A protein surface that mixes hydrocarbon with polar groups poses a double problem: a binder has to cover the nonpolar parts closely without cutting the polar ones off from hydrogen-bond partners. The site considered here, on a PqqD family protein from Actinomycetes, was of this kind, with largely nonpolar helices bordered by a strand and acidic loops. All structures and binding effects described here were predicted by computer rather than measured in a laboratory.

Target sequence: MPVKPTAGVTAALLDDGRLELVSSTTGTRFRCDTVGAAMWIALRQHGGDVETAARTLAGAWESDPVNIRADLDVWVDELCDAGLVGATP

Starting minibinder, 73 residues: MEELEFEREEEEEEEERERLELEAQFYYILFLIFKEEFMELKKSGEMSPEEEEKFEKKMKKAMEMYEKLKEAQ

The binder laid its first helix across the site. L22 rested on target R44 and Q45, and F26 sat among target I41, Q45, T56, L57 and A60. Further along, I29, L30, I33 and F34 made nonpolar contacts, and E36 hydrogen-bonded to target T34. Each round made replacements in the best binder so far, called the template, and was judged against it.

## Round 1: I29S

I29S left the modelled interaction about as strong as before. Isoleucine had packed against target L13, T34, A37 and A38, whereas the small, polar serine only grazed target A38 and I41. Meanwhile, binder Q25 settled against target I41 and binder E36 against target T34, which may have offset the loss. The template was unchanged.

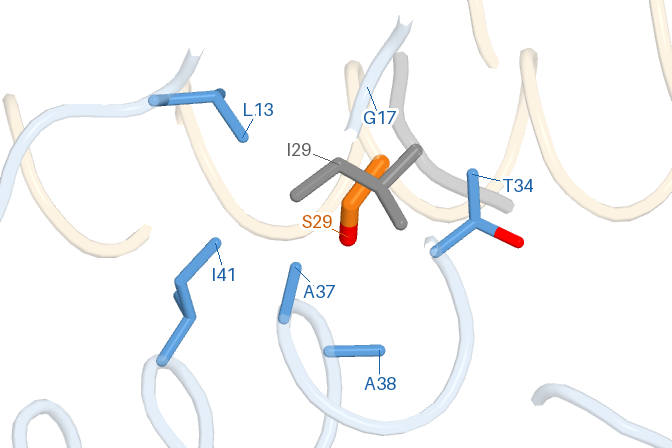
I29S near target L13, T34, A37 and A38, with the old side chain gray, the new one orange and target residues blue. Throughout, dashed lines are the polar contacts of just the one model drawn; only those that persist from model to model count as bonds in the text.

## Round 2: Y28F and E36D

Together, Y28F and E36D made no appreciable difference to predicted binding. Tyrosine had brushed target D15, and phenylalanine brushed target L13 instead. Aspartate, a carbon shorter than glutamate, lost the hydrogen bond to target T34, while binder K54, on the second helix, gained a salt bridge to target E62. Loss and gain may have cancelled, and neither replacement was kept.

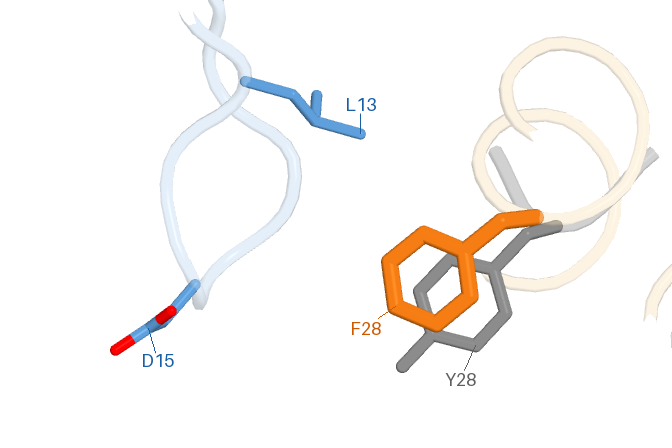
Y28F beside target L13 and D15.

## Round 3: F26Y

With F26Y, the modelled interaction became much weaker. Phenylalanine had occupied the mostly nonpolar pocket around target I41, L57 and A60, but the tyrosine variant could not be placed reliably on the target. The added hydroxyl needs both room and a hydrogen-bond partner, and the pocket may have offered neither. F26 stayed.

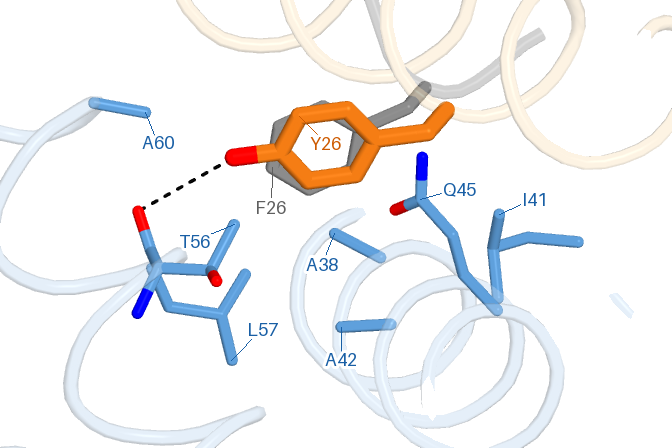
F26Y among target I41, Q45, T56, L57 and A60.

## Round 4: Q25F and K58R

The pair Q25F and K58R was predicted to impair binding. Glutamine had lightly touched target I41, and lysine, on the second helix, had done the same to target E62. The variant's position on the target was uncertain, so this round could not assign the loss to either replacement. Both were dropped.

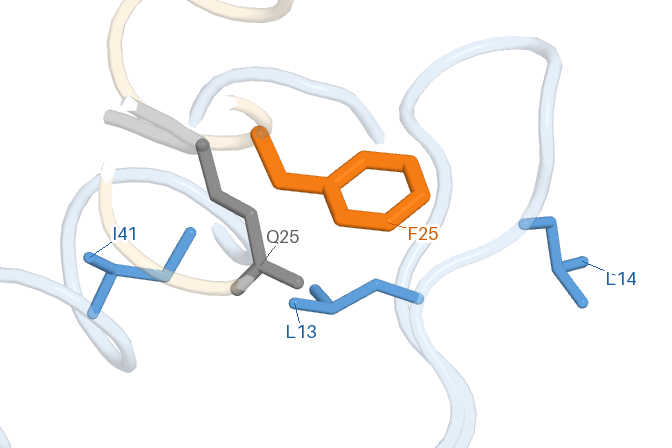
Q25F near target L13, L14 and I41.

## Round 5: K58L

K58L weakened the modelled interaction. Leucine, like lysine, made only glancing contact with target E62, so the contacts did not explain the result. Removing a positive charge near an acidic residue may have cost some longer-range attraction. The template kept K58.

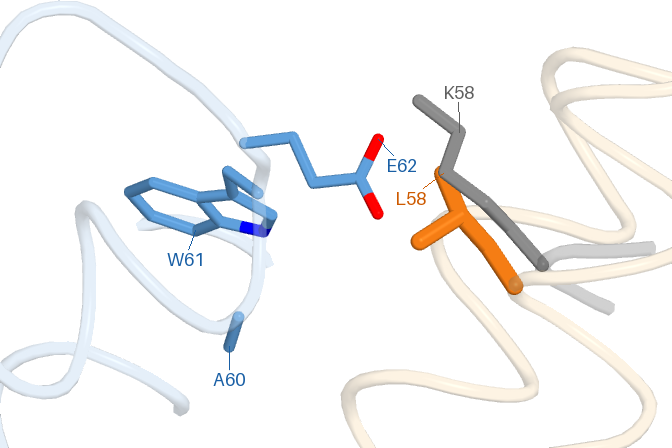
K58L near target A60, W61 and E62.

## Round 6: Q25F

On its own, Q25F was predicted to impair binding, so it could have accounted for the loss in round 4. Glutamine's light touch on target I41 again gave way to an uncertain arrangement. A rigid ring may have been too bulky where a flexible side chain had fitted. Q25 was retained.

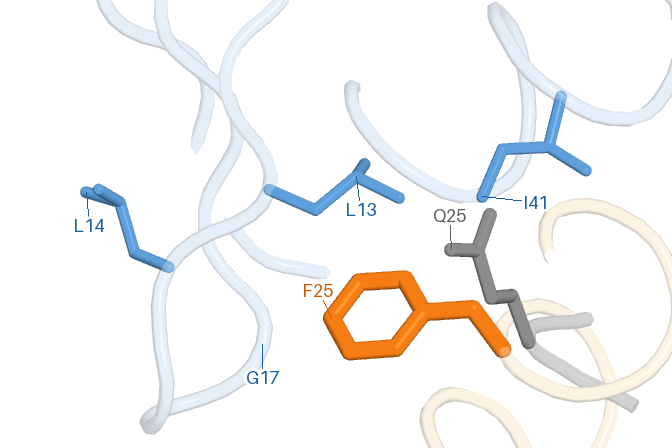
Q25F with target L13, L14, G17 and I41.

## Round 7: L22I

The modelled interaction grew weaker with L22I. Leucine had lain against target R44 and Q45, whose side chains offer hydrocarbon stems beneath their polar tips. With isoleucine, no dependable bound structure emerged. The two are isomers, but isoleucine branches nearer the backbone, which suggested that shape mattered here. L22 remained.

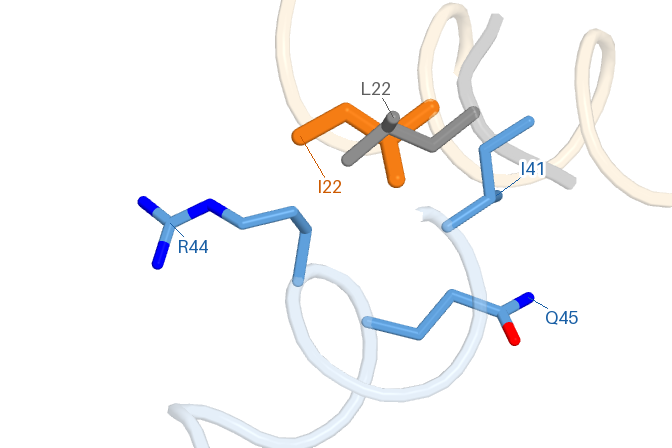
L22I beside target I41, R44 and Q45.

## Round 8: E23D

E23D was predicted to improve binding. Glutamate had scarcely met target Q45, whereas aspartate formed a hydrogen bond with it, probably because the shorter side chain held its carboxylate at a better distance from the amide. The salt bridge from binder K54 to target E62 also appeared, although it had brought no net gain in round 2. This variant became the template.

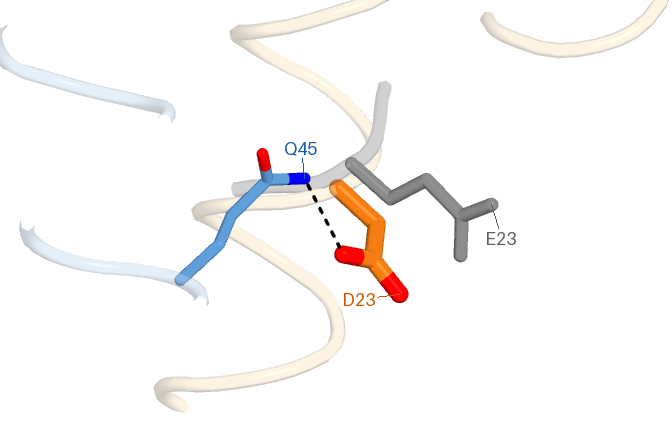
E23D beside target Q45.

## Round 9: F26Y

In the new template, F26Y was predicted to impair binding severely. Tyrosine packed against target I41, Q45 and L57 but lost phenylalanine's contacts with target T56 and A60. As in round 3, the hydroxyl seemed to keep the ring from seating properly. The replacement was discarded.

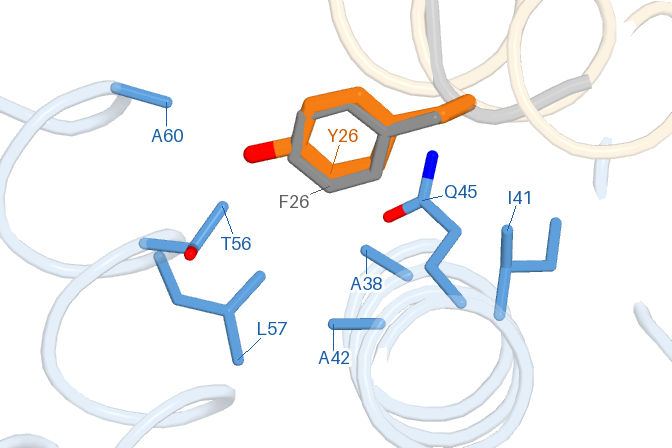
F26Y with target A38, I41, Q45, T56, L57 and A60.

## Round 10: L30R

L30R made the modelled interaction weaker. Arginine still packed on target A60, as leucine had, but the salt bridge between binder K54 and target E62 disappeared. A charged group may have been poorly suited to this nonpolar spot, or may have disturbed the nearby ion pair. Leucine was kept.

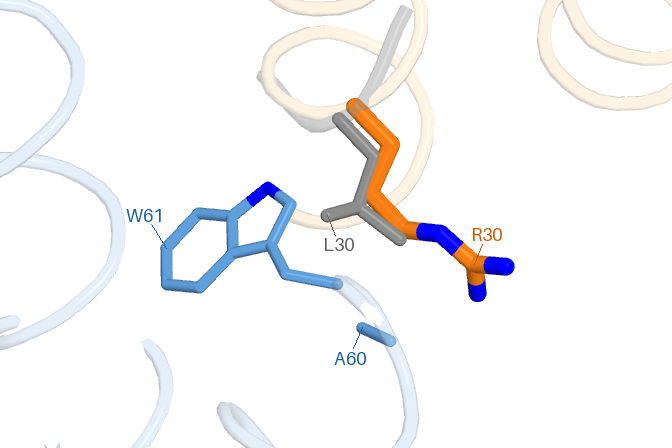
L30R near target A60 and W61.

## Round 11: L22Q

A large drop in predicted binding followed L22Q. Leucine's packing on target R44 and Q45 was replaced by no clearly defined interface. Although these neighbours are polar, an amide served worse than leucine. Taken with round 7, this suggested that the position needed nonpolar bulk of a particular shape. The template stood.

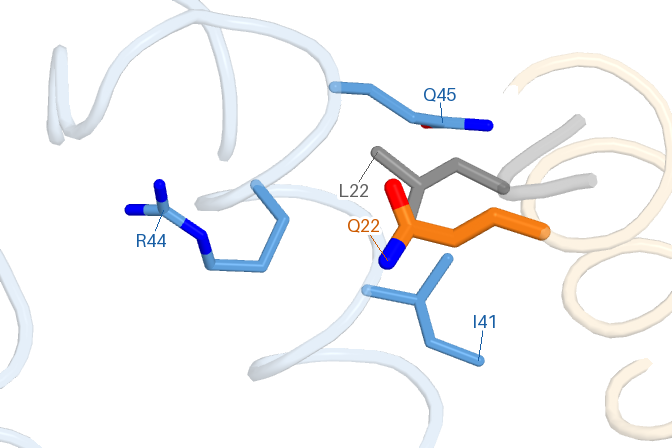
L22Q next to target I41, R44 and Q45.

## Round 12: I29V

I29V strengthened the modelled interaction. Valine preserved the packing on target L13, A37 and A38, and touched target T34 in place of G17. Nearby, binder L32 came to rest on target D16. Trimming one carbon may have let the helix settle closer without giving up the nonpolar contact that serine had lost in round 1. V29 joined D23 in the template.

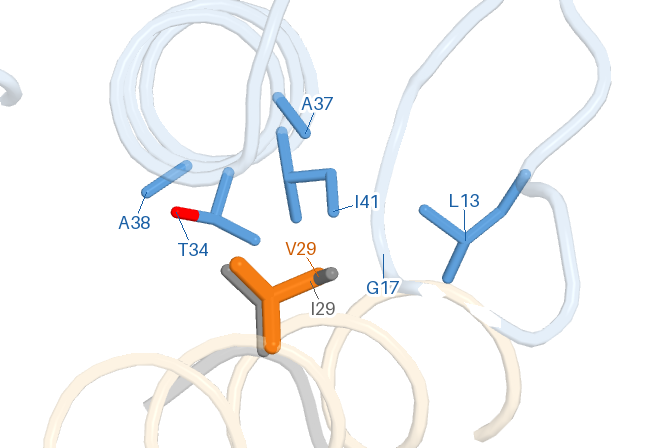
I29V among target L13, G17, T34, A37 and A38.

## Round 13: L22G and F26L

Combining L22G with F26L made the modelled interaction far weaker. Glycine lost the packing on target R44 and Q45, only skimming I41 and Q45. Leucine at binder position 26 met target A38 rather than filling the phenylalanine pocket. A new contact between binder L30 and target W61 did not compensate. Both replacements removed nonpolar bulk, their shares of the loss were unknown, and neither was adopted.

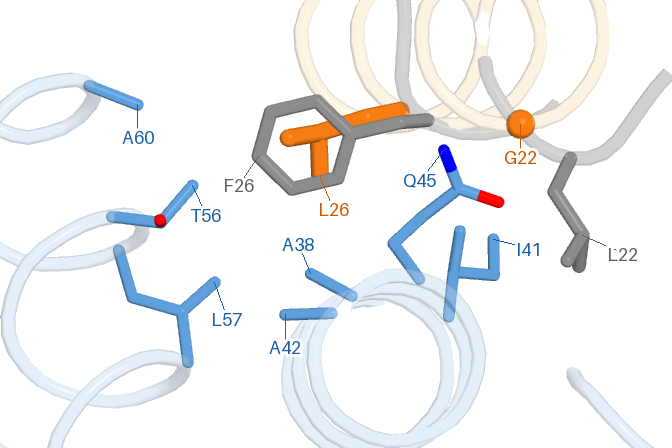
F26L and L22G near target A38, I41, Q45, L57 and A60.

## Round 14: F34P

F34P was predicted to impair binding. By this stage phenylalanine only grazed target A60, and proline made no lasting contact. Since so little was lost directly, the likelier cause lay in the backbone: proline lacks the amide hydrogen that a helix needs and tends to kink it. F34 was left in place.

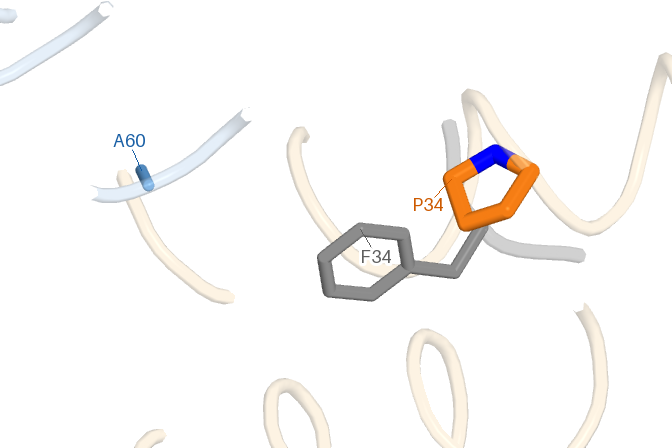
F34P near target A60.

## Round 15: F26M and L30V

The modelled interaction weakened when F26M and L30V were made together. Methionine kept contact with target I41 and Q45 but shifted toward A38 and A42, abandoning T56, L57 and A60. Valine fell short of target A60, which leucine had reached. Either replacement could have contributed by uncovering that side of the site, and both were set aside.

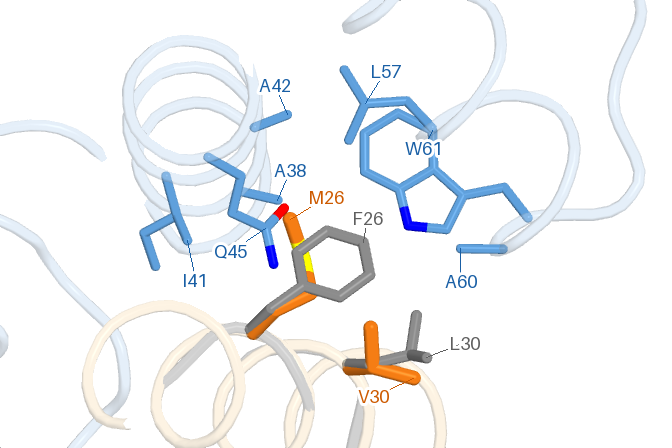
F26M and L30V with target A38, I41, A42, Q45, L57 and A60.

## Round 16: F26S

F26S was predicted to impair binding greatly. Without the ring packed among target I41, Q45, T56, L57 and A60, the binder had no well-defined placement. Serine was presumably too small and too polar to fill that space. The template retained F26.

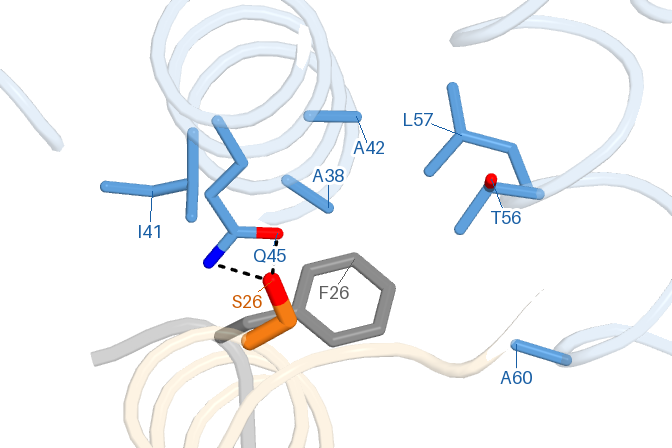
F26S among target I41, Q45, T56, L57 and A60.

## Round 17: V29I and E36M

V29I with E36M gave a weaker modelled interaction. Isoleucine traded contact with target T34 for G17, and binder L32 lost its hold on target D16, reversing the changes of round 12. Methionine packed on target T34 but lost glutamate's hydrogen bond. Binder K58 gained a salt bridge to target E62, which did not make up the difference. The return to isoleucine might alone have explained the loss, so the effect of E36M remained unclear. Neither was carried forward.

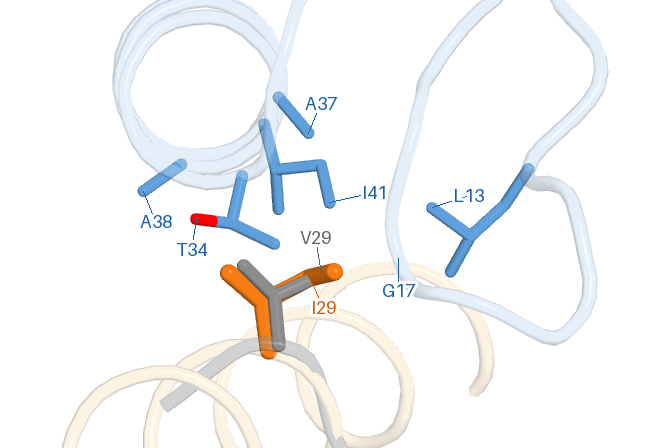
V29I near target L13, G17, T34, A37 and A38.

## Round 18: E7F and L32H

The pair E7F and L32H was predicted to improve binding. Binder position 7 made no steady target contact before or after. Leucine 32 had simply rested on target D16, whereas histidine packed on target D16 and G17 and hydrogen-bonded to the backbone of D15 and D16. Binder Y28 also gained packing on target L13 and G17, and binder V29 on target G17. A flat ring with polar nitrogens plausibly suited this exposed loop, but histidine was never tested alone, so its role remained an inference. Both replacements entered the template.

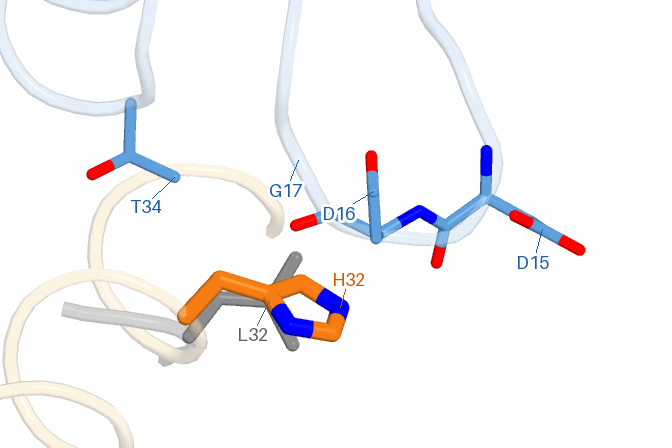
L32H beside target D15, D16, G17 and T34.

## Round 19: E3V

Predicted binding was essentially unchanged by E3V. Neither glutamate nor valine made lasting contact with the target from this position near the binder's amino terminus, which fitted the lack of effect. The replacement was not kept.

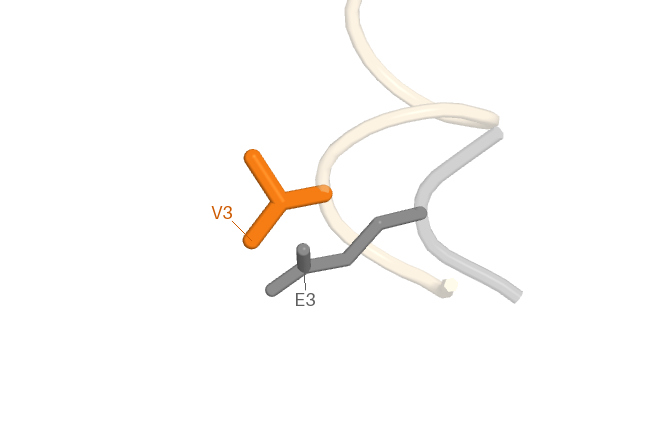
E3V, with no target residue close enough to be drawn.

## What the predictions favored

The best design was the template from round 18, carrying E7F, E23D, I29V and L32H. Its modelled interaction was much stronger than that of the starting binder, and its interface was predicted with confidence.

Final sequence: MEELEFFREEEEEEEERERLELDAQFYYVLFHIFKEEFMELKKSGEMSPEEEEKFEKKMKKAMEMYEKLKEAQ

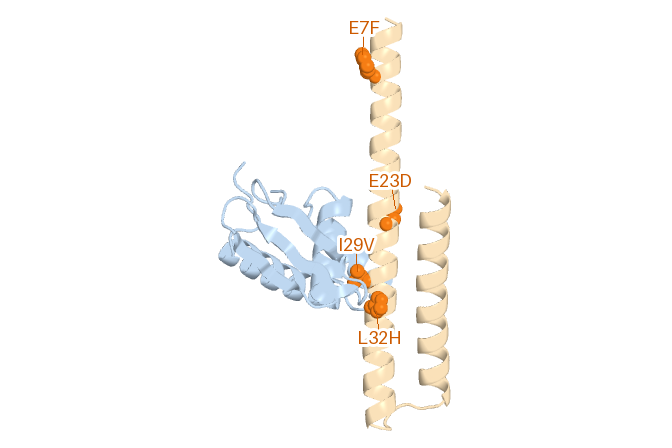
The whole final complex, with the target pale blue, the binder pale orange and the side chains that differ from the start shown as orange spheres.

The predictions favored a closely fitted nonpolar core on the binder's first helix. Phenylalanine at position 26 filled the pocket formed by target I41, Q45, T56, L57 and A60, and every variant that replaced it fared worse. Leucine suited position 22, against target R44 and Q45, and position 30, against target A60. The compact valine suited position 29, over target A37 and A38. Binder I33 covered target T34, V35 and W61, although it was never varied.

Around that core, the favored design placed polar groups within reach of partners. Binder D23 hydrogen-bonded to target Q45, binder Y28 and H32 to the backbone of the target's D15–D16 loop, and binder E36 to target T34, while binder K54 paired with target E62. Of these residues, only D23 was shown by a single replacement to improve predicted binding.

The predictions argued against adding a hydroxyl or losing the ring at binder position 26, and against isoleucine or glutamine at 22. They also disfavored a bulky ring at 25, arginine at 30, proline within the helix at 34, and leucine in place of the lysine at 58.